# Redesigning an antibody Fv against a virion structural protein

The target was a virion structural protein from unclassified Caudoviricetes: MAYEESLKSISIPTGADLSAAQYLFVRMTENGVVLSEAGGDCVGVVQNKPGQNAPANERVGIAATVTIGGVSKLRAGGVIAKGAKVSAMADGRGKAAAAGEAVQGIALIAATSADEIISVLLNPTATPIPAAP

The starting Fv, with heavy (HC) and light (LC) chains each numbered sequentially: VH: EVQLQESGPSLVKPSQTLSLTCSVTGDSSTNGFLSWIRKFPGNKLEYMGYILDESPLHYHPSLKSRISITRDTSKNQYYLQLNSVTTEDTATYYCASHDGDVWGAGTTVTVSS VL: DIVLTQSPATLSVTPGDSVSLSCRASQSVRDYLHWYQQKSHESPRLLIKYTTELLSGIPSRFSGSGSGTDFTLSINSVETEDFGMYFCQQSNTNPRTFGGGTKLEIK

The predicted pose of the binder on its target:
């Protein structure tokens, strides 16, 4: 049986100015998505430039396009070997995961230096929030 | 090779706005990522914030109400603006690449009447 | 904010001695701990990133170790050009923070 994996993206309100956050990891907060925490769980990777055409004071609470599964571009924070497990940095860049860090995906191409854009196979993490008992 | 240089006034009066420029020169850019750090008398370093492209991604919480970090891509320059300064803002101000491998020479700013 | 406490505040040594500088974090910073050197009238110079990664051009007598909350910068056989201030810095949690520094001085 053939199986096809499609790129999965969702629209989520921003919790901060993410207009320059294209290809950075974000996490969910009660007020919308913000940049990741180091080694923490992420909801996904920002694909657009949310609010780039809006005044700076109107860039919160607007739609960010966030890839939550499949292959995404990602800004690297340093050297990442092809096939390495990837974790998030506090500035939203990805790095080779260290022990104790949440793995967000697997690098499909290597990064040879910081700020290169690579391809990452994101772990499917879109588990529905459990219903209240 | 990237080189960074800060410029601006060396003396600012209390309640005024401190404005500094970081000029980027050399063979490569900072990839749009730049940080501002200051060193107080007594060797205390404070990370003030950082910008990616035209978007400041983080400001130190104690400065958030009075700091602005901006970029002019056409001039390859970054700017720090600190409003309502006091004598406690007397420091040497540095711009640096976001990962800290390149620093400017620093510029000393004294806030005094 | 994550507080980084460096000890000792001052370390007086003779060239040729081997030394260790300590940095303790108020909570885990994982391996997001970096070391800087700053000599008088100079800008900070990054020596080690991510606890153990020596930057290109930094002498191999420098090394870093530790994890979580306890970190060490080691200098094997101190040379005269090594005297100055040493700062640790964390990038695990915003705001990024620096330690108070250790002054390495000639005995």
């Amino acid at each position: 049986m053939a199986y096809e994996e499609s790129l999965k993206s969702i629209s989520i309100p921003t919790g901060a100015d993410l207009s320059a956050a294209q290809y950075l990891f974000v996490r969910m907060t009660e007020n919308g998505v913000v940049l990741s925490e180091a080694g923490g769980d992420c909801v996904g990777v920002v694909q657009n430039k949310p609010g780039q055409n809006a005044p700076a004071n109107e860039r919160v609470g607007i739609a960010a396009t966030v890839t939550i599964g499949g292959v995404s571009k990602l800004r690297a924070g340093g050297v990442i070997a092809k096939g390495a497990k990837v974790s998030a940095m506090a500035d939203g860049r990805g790095k080779a995961a260290a022990a104790g860090e949440a793995v967000q995906g697997i690098a499909l191409i290597a990064a040879t230096s910081a700020d290169e854009i690579i391809s990452v196979l994101l772990n499917p993490t879109a588990t529905p929030i459990p219903a209240a008992p | 090779e990237v080189q960074l240089q800060e410029s601006g006034p060396s003396l600012v009066k209390p309640s005024q706005t401190l404005s500094l420029t970081c000029s980027v020169t050399g063979d490569s850019s900072t990839n749009g990522f730049l940080s501002w750090i200051r060193k107080f008398p007594g060797n205390k370093l404070e990370y003030m914030g950082y910008i990616l492209d035209e978007s400041p991604l983080h400001y130190h919480p104690s400065l958030k109400s009075r700091i602005s970090i901006t970029r002019d891509t056409s001039k390859n320059q970054y700017y720090l603006q600190l409003n309502s300064v006091t004598t406690e803002d007397t420091a040497t101000y540095y711009c640096a690449s976001h990962d800290g491998d390149v620093w400017g020479a620093g510029t000393t700013v004294t806030v005094s009447s | 904010d994550i507080v980084l406490t460096q000890s000792p505040a001052t370390l007086s040594v003779t060239p040729g001695d081997s030394v260790s500088l300590s940095c303790r974090a108020s909570q885990s910073v994982r391996d997001y701990l970096h070391w800087y050197q700053q000599k008088s009238h100079e800008s900070p110079r990054l020596l080690i990133k991510y606890t153990t990664e020596l930057l290109s051009g930094i002498p191999s007598r420098f090394s870093g170790s530790g994890s979580g909350t306890d970190f060490t910068l080691s200098i094997n056989s101190v040379e005269t050009e090594d005297f100055g201030m040493y700062f640790c810095q964390q990038s695990n949690t915003n705001p990024r923070t620096f330690g108070g520094g250790t002054k390495l001085e000639i005995k």

All structures and effects on binding here are computed predictions, presumably reasonable but never measured.

## HC Phe33Ile/Leu57Lys/Asp99Glu

Once HC Phe33Ile/Leu57Lys/Asp99Glu was in the sequence, predicted affinity fell far below the starting design's. Phe33 had rested against target Asp91 and Arg93, Leu57 had met target Leu35, and Asp99 had formed a salt bridge with Arg93. The variant could not be placed reliably, but putting a charge beside Leu35 may have contributed.

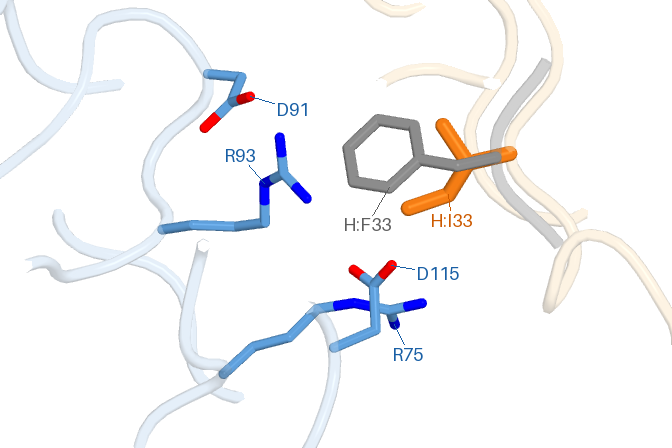
HC Phe33Ile, with the old side chain gray, the new one orange, and target Asp91 and Arg93 blue. Dashes in these pictures mark polar contacts in a single prediction; the text follows the consensus of the predictions, so the two can differ.

## HC Asn31Arg, LC Asn94Met/Arg96Phe

Following HC Asn31Arg and LC Asn94Met/Arg96Phe, the Fv was expected to bind much less tightly. Asn31 had contacted target Asp115, Asn94 had grazed target Ala90, and Arg96 had paired with target Asp91. No dependable complex emerged, though phenylalanine cannot replace that salt bridge.

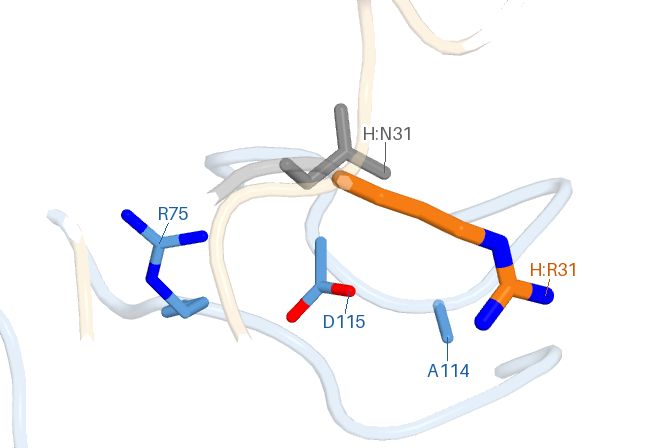
HC Asn31Arg with target Arg75, Ala114 and Asp115.

## HC Phe33Arg, LC Tyr32Phe/Asn92Phe

The computed verdict on HC Phe33Arg with LC Tyr32Phe/Asn92Phe was much worse binding. The new geometry was uncertain, but arginine could have repelled target Arg93, where Phe33 had packed. Tyr32Phe also removed the hydroxyl available to hydrogen-bond with target Glu101. Asn92 had only skimmed the surface.

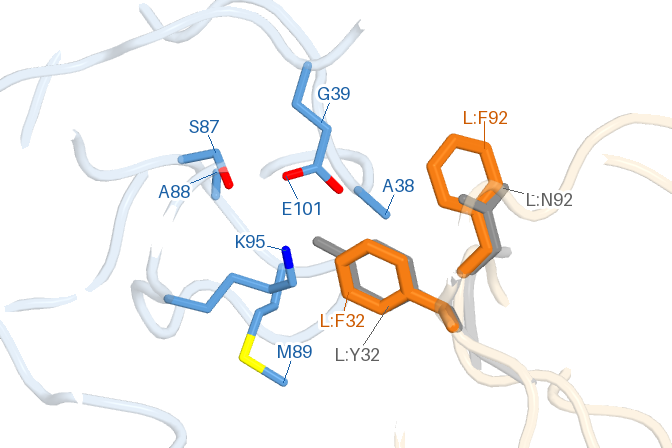
LC Tyr32Phe/Asn92Phe with target Ala38, Met89, Lys95 and Glu101.

## HC Phe33Pro/Ser55Ile/His98Val

As a result of HC Phe33Pro/Ser55Ile/His98Val, modelled affinity dropped sharply. Ser55 and His98 had hydrogen-bonded to target Asp17 and Asp91, respectively. Nonpolar side chains cannot do that, and the Phe33 ring was gone too. Without a trustworthy structure, these remained only possible causes.

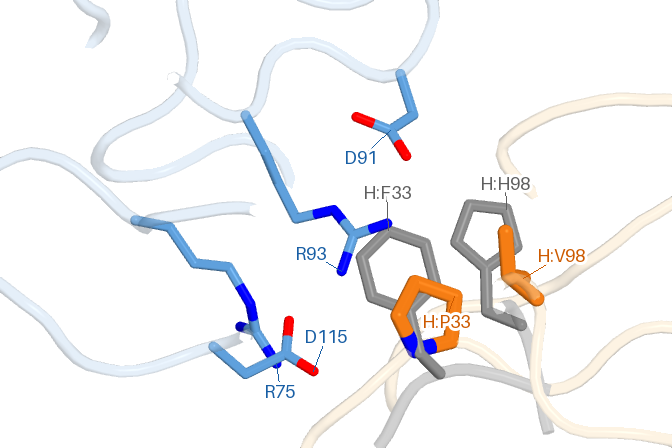
HC Phe33Pro/His98Val with target Asp91 and Arg93.

## HC Tyr50Asn, LC Asn94Met

With HC Tyr50Asn and LC Asn94Met in place, predicted affinity was far lower. Tyr50 had lain against target Asp91, which a shorter asparagine might not reach, while Asn94 had made little contact. No clear binding mode was found.

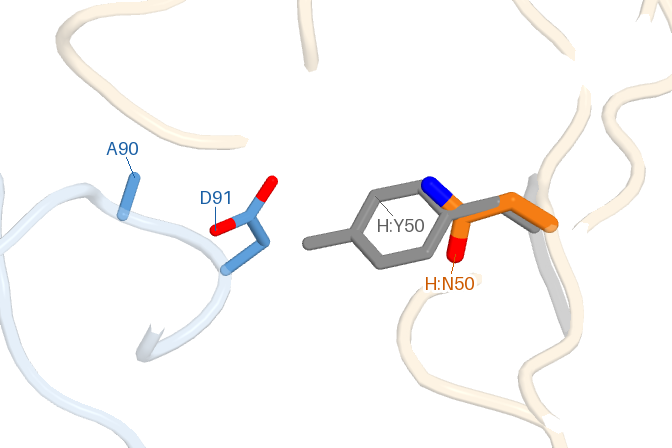
HC Tyr50Asn with target Ala90 and Asp91.

## HC Tyr50Glu, LC Arg30Leu/Tyr50Met

After HC Tyr50Glu and LC Arg30Leu/Tyr50Met, the Fv was predicted to bind far more weakly. Arg30 had hydrogen-bonded to the target's Ala38 backbone and touched its Gly39 and Glu101, whereas LC Tyr50 had been peripheral. The complex was unresolved, but losing that arginine or placing glutamate beside target Asp91 could have been costly.

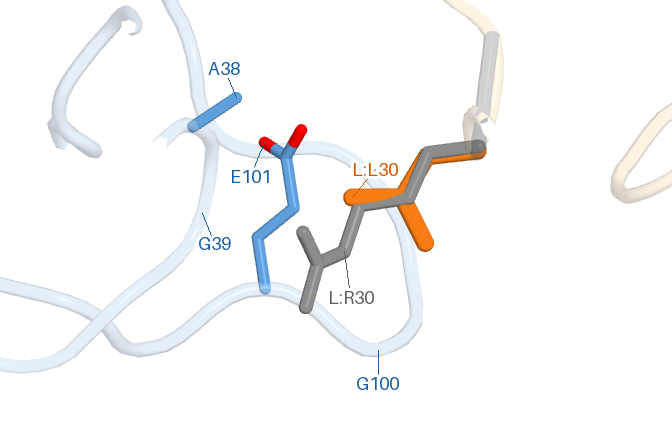
LC Arg30Leu with target Ala38, Gly39 and Glu101.

## HC Ser55Ala, LC Leu54Ser/Asn92Ala

For HC Ser55Ala with LC Leu54Ser/Asn92Ala, the modelled verdict was improved binding, and this design replaced the starting Fv as the current lead. Ala55 gave up serine's hydrogen bond to target Asp17 but stayed against target Ala20. LC position 54 still made no consistent contact, and position 92 still only brushed the target.

Elsewhere, LC Arg30 gained a hydrogen bond to the target's Gly100 backbone, while HC Phe33 lost contact with target Asp91. These mixed changes did not clearly explain the gain.

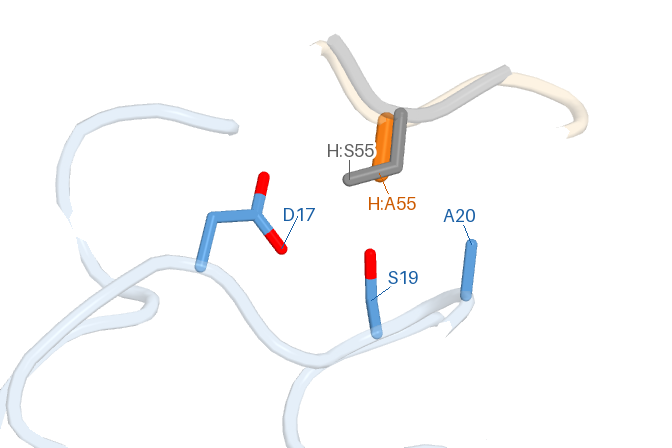
HC Ser55Ala with target Asp17, Ser19 and Ala20.

## HC Asp53Pro, LC Tyr50Arg

HC Asp53Pro with LC Tyr50Arg brought a steep decrease in computed affinity relative to the current lead. Both original residues had only glancing contacts, Asp53 with target Ala20 and Tyr50 with target Gly77 and Met89. The variant had no reliable placement, so the contacts explained little.

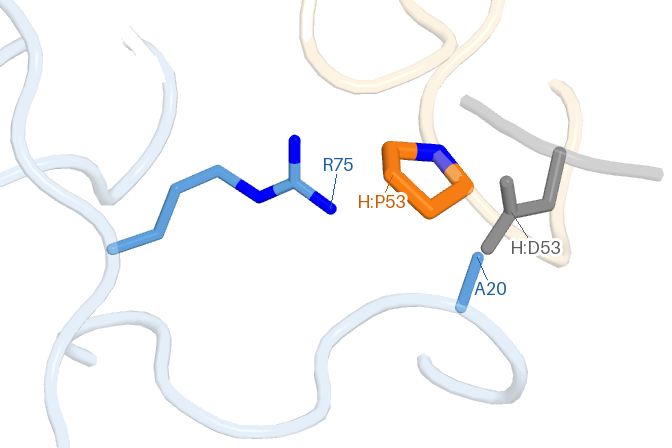
HC Asp53Pro with target Ala20 and Arg75.

## LC Asp31Arg/Thr93Ser

Once LC Asp31Arg/Thr93Ser was introduced, predicted affinity was higher, and both substitutions were kept. Asp31 had formed a salt bridge with target Lys95 while sitting near the negative target Glu101. Arginine reversed that arrangement, pairing with Glu101 at the price of a like charge near Lys95. It also packed against the target's Lys95 and Ala98 and hydrogen-bonded to its Ala96 backbone.

Ser93 picked up a faint contact with target Ala90, and HC Leu57 spread onto target Ala20, Ala21 and Leu24. Together, these gains may have outweighed the contacts lost elsewhere.

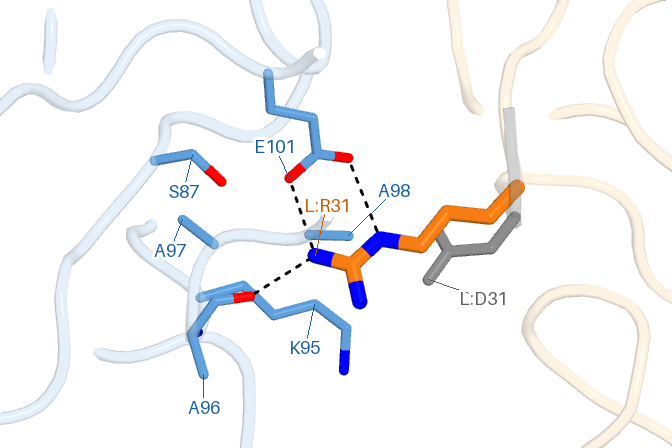
LC Asp31Arg with target Lys95, Ala96, Ala98 and Glu101.

## HC Ala55Ile/Pro56Glu

Following HC Ala55Ile/Pro56Glu, binding was expected to be much weaker than the current lead's. Ala55 had lightly touched target Ser19, Ala20 and Arg59, and Pro56 had just reached target Asp17. Extra bulk, a more flexible loop or repulsion from Asp17 were all plausible, but no convincing structure was available to distinguish them.

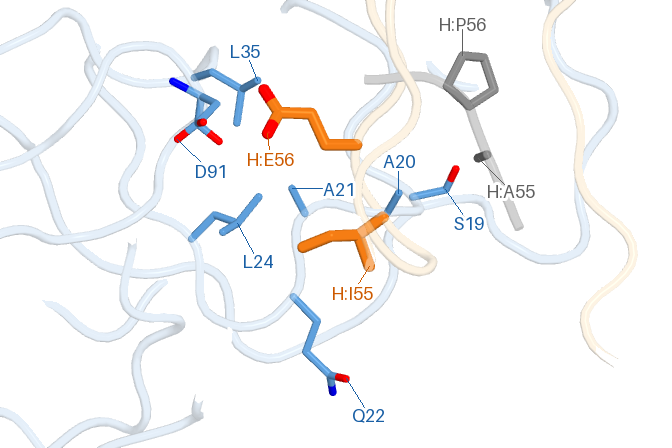
HC Ala55Ile/Pro56Glu with target Ser19, Ala20 and Ala21.

## LC Arg31Leu/Ala92Trp

The prediction for LC Arg31Leu/Ala92Trp was greatly worsened binding. Leu31 kept none of arginine's contacts, including the salt bridge to target Glu101. Trp92 leaned on target Ala38 and Gly39, replacing alanine's main-chain hydrogen bond with Ala38. HC Leu57 also withdrew from target Ala20, Ala21 and Leu24. The new aromatic packing apparently could not compensate.

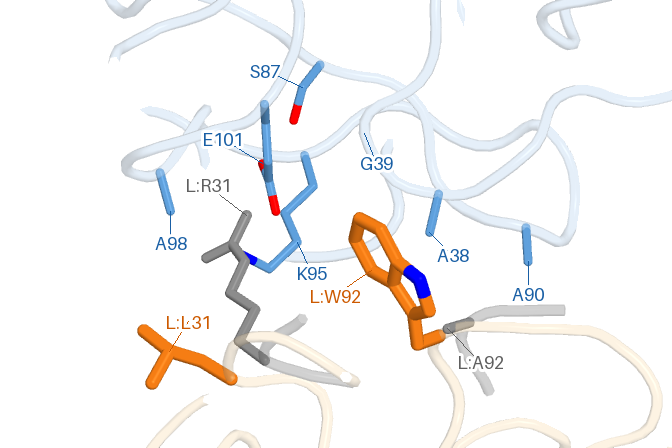
LC Arg31Leu/Ala92Trp with target Ala38, Gly39, Lys95 and Glu101.

## HC Asp53Ser/Pro56Leu

As a result of HC Asp53Ser/Pro56Leu, computed affinity decreased greatly. Asp53 and Pro56 had scarcely met target Arg75 and Asp17, and the variant's position was uncertain. Both designs that replaced Pro56 fared badly, hinting that it shaped the loop, though neither changed it alone.

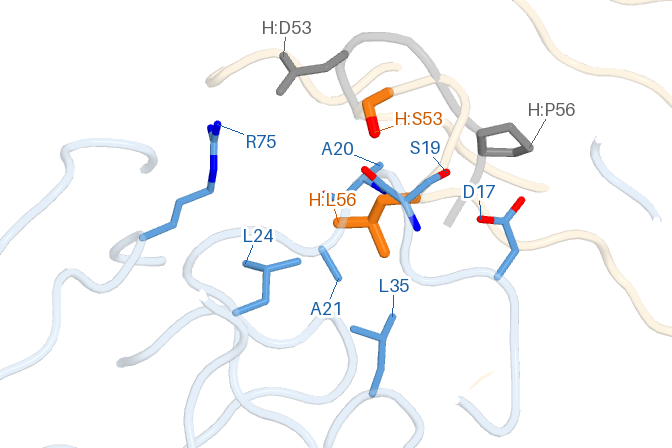
HC Asp53Ser/Pro56Leu with target Asp17, Ala20 and Arg75.

## HC Asn31Lys, LC Ser91Tyr

With HC Asn31Lys and LC Ser91Tyr in the sequence, predicted affinity rose, and this became the current lead. Lys31 contacted target Asp115 as asparagine had, now with a complementary charge but no salt bridge. Where Ser91 had grazed target Ala90, tyrosine packed against target Met89, a good partner for an aromatic ring. Either substitution could have helped.

Nearby, LC Tyr32 gained packing and a hydrogen bond with target Lys95, while LC Arg31 lost its contacts with target Lys95 and Ala96.

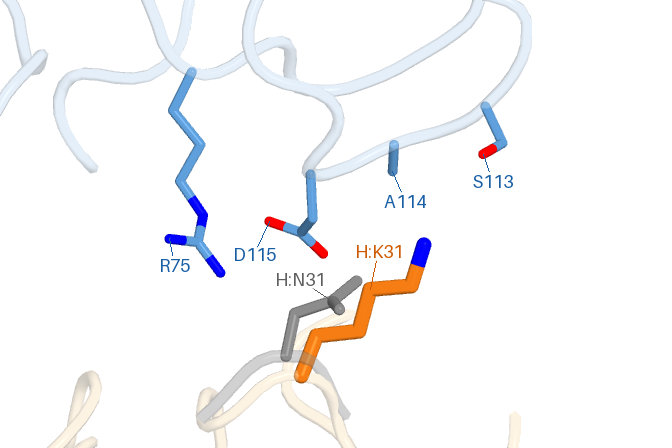
HC Asn31Lys with target Arg75 and Asp115.

## HC Leu57Phe, LC Asn94Gln

After HC Leu57Phe and LC Asn94Gln, the Fv was modelled to bind much less tightly. Leu57 had fitted against target Ala20, Ala21, Leu24 and Leu35, but phenylalanine retained only Leu35. The longer Gln94 lost asparagine's hydrogen bond to the target's Ala90 backbone. The salt bridge from LC Arg96 to target Asp91 also vanished, as did LC Tyr91's packing on target Met89, suggesting that similar chemistry could not make up for a different shape.

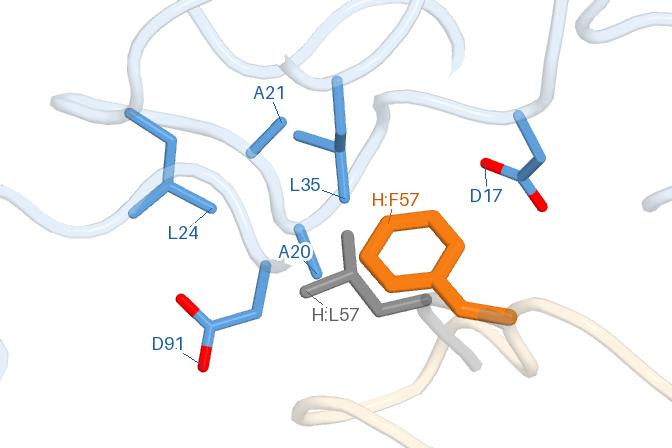
HC Leu57Phe with target Ala20, Ala21, Leu24 and Leu35.

## What this target wants from a binder

The best design carried HC Asn31Lys/Ser55Ala and LC Asp31Arg/Leu54Ser/Ser91Tyr/Asn92Ala/Thr93Ser. It was predicted to bind far better than the starting Fv, with a confidently modelled interface.

Its sequence: VH: EVQLQESGPSLVKPSQTLSLTCSVTGDSSTKGFLSWIRKFPGNKLEYMGYILDEAPLHYHPSLKSRISITRDTSKNQYYLQLNSVTTEDTATYYCASHDGDVWGAGTTVTVSS VL: DIVLTQSPATLSVTPGDSVSLSCRASQSVRRYLHWYQQKSHESPRLLIKYTTESLSGIPSRFSGSGSGTDFTLSINSVETEDFGMYFCQQYASNPRTFGGGTKLEIK

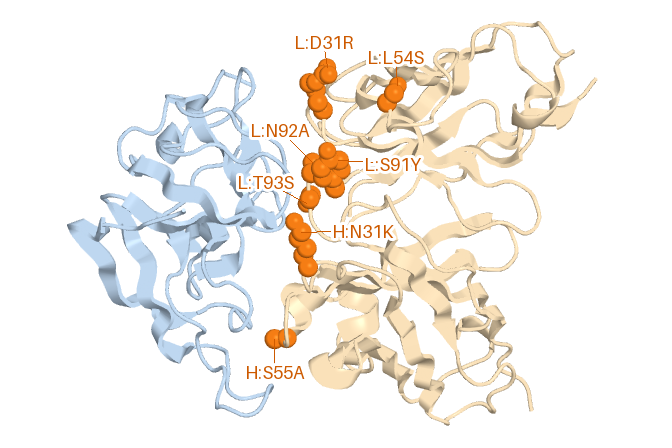
The final complex, with the target pale blue, the binder pale orange and substituted side chains as orange spheres.

Around target Asp91 and Arg93, the predictions favored keeping aromatic HC Phe33 and Tyr50, hydrogen-bonding HC His98, and the charge partners LC Arg96 and HC Asp99. The target's hydrophobic Ala20, Ala21, Leu24 and Leu35 suited leucine at HC 57, with a small alanine at HC 55. HC Lys31 lay against target Asp115.

On the light chain, they favored tyrosines at 32, 50 and 91 for target Lys95 and Met89, plus Arg30 and Asn94 for hydrogen bonds to the target backbone. LC Arg31 arrived with an improvement, although its salt bridge was not among the final model's main contacts.

Designs that stripped partners from target Asp91, replaced HC Pro56 or Leu57, or added bulk at HC 55 or LC 92 were disfavored. Because substitutions always came in groups, each of these preferences remains an inference.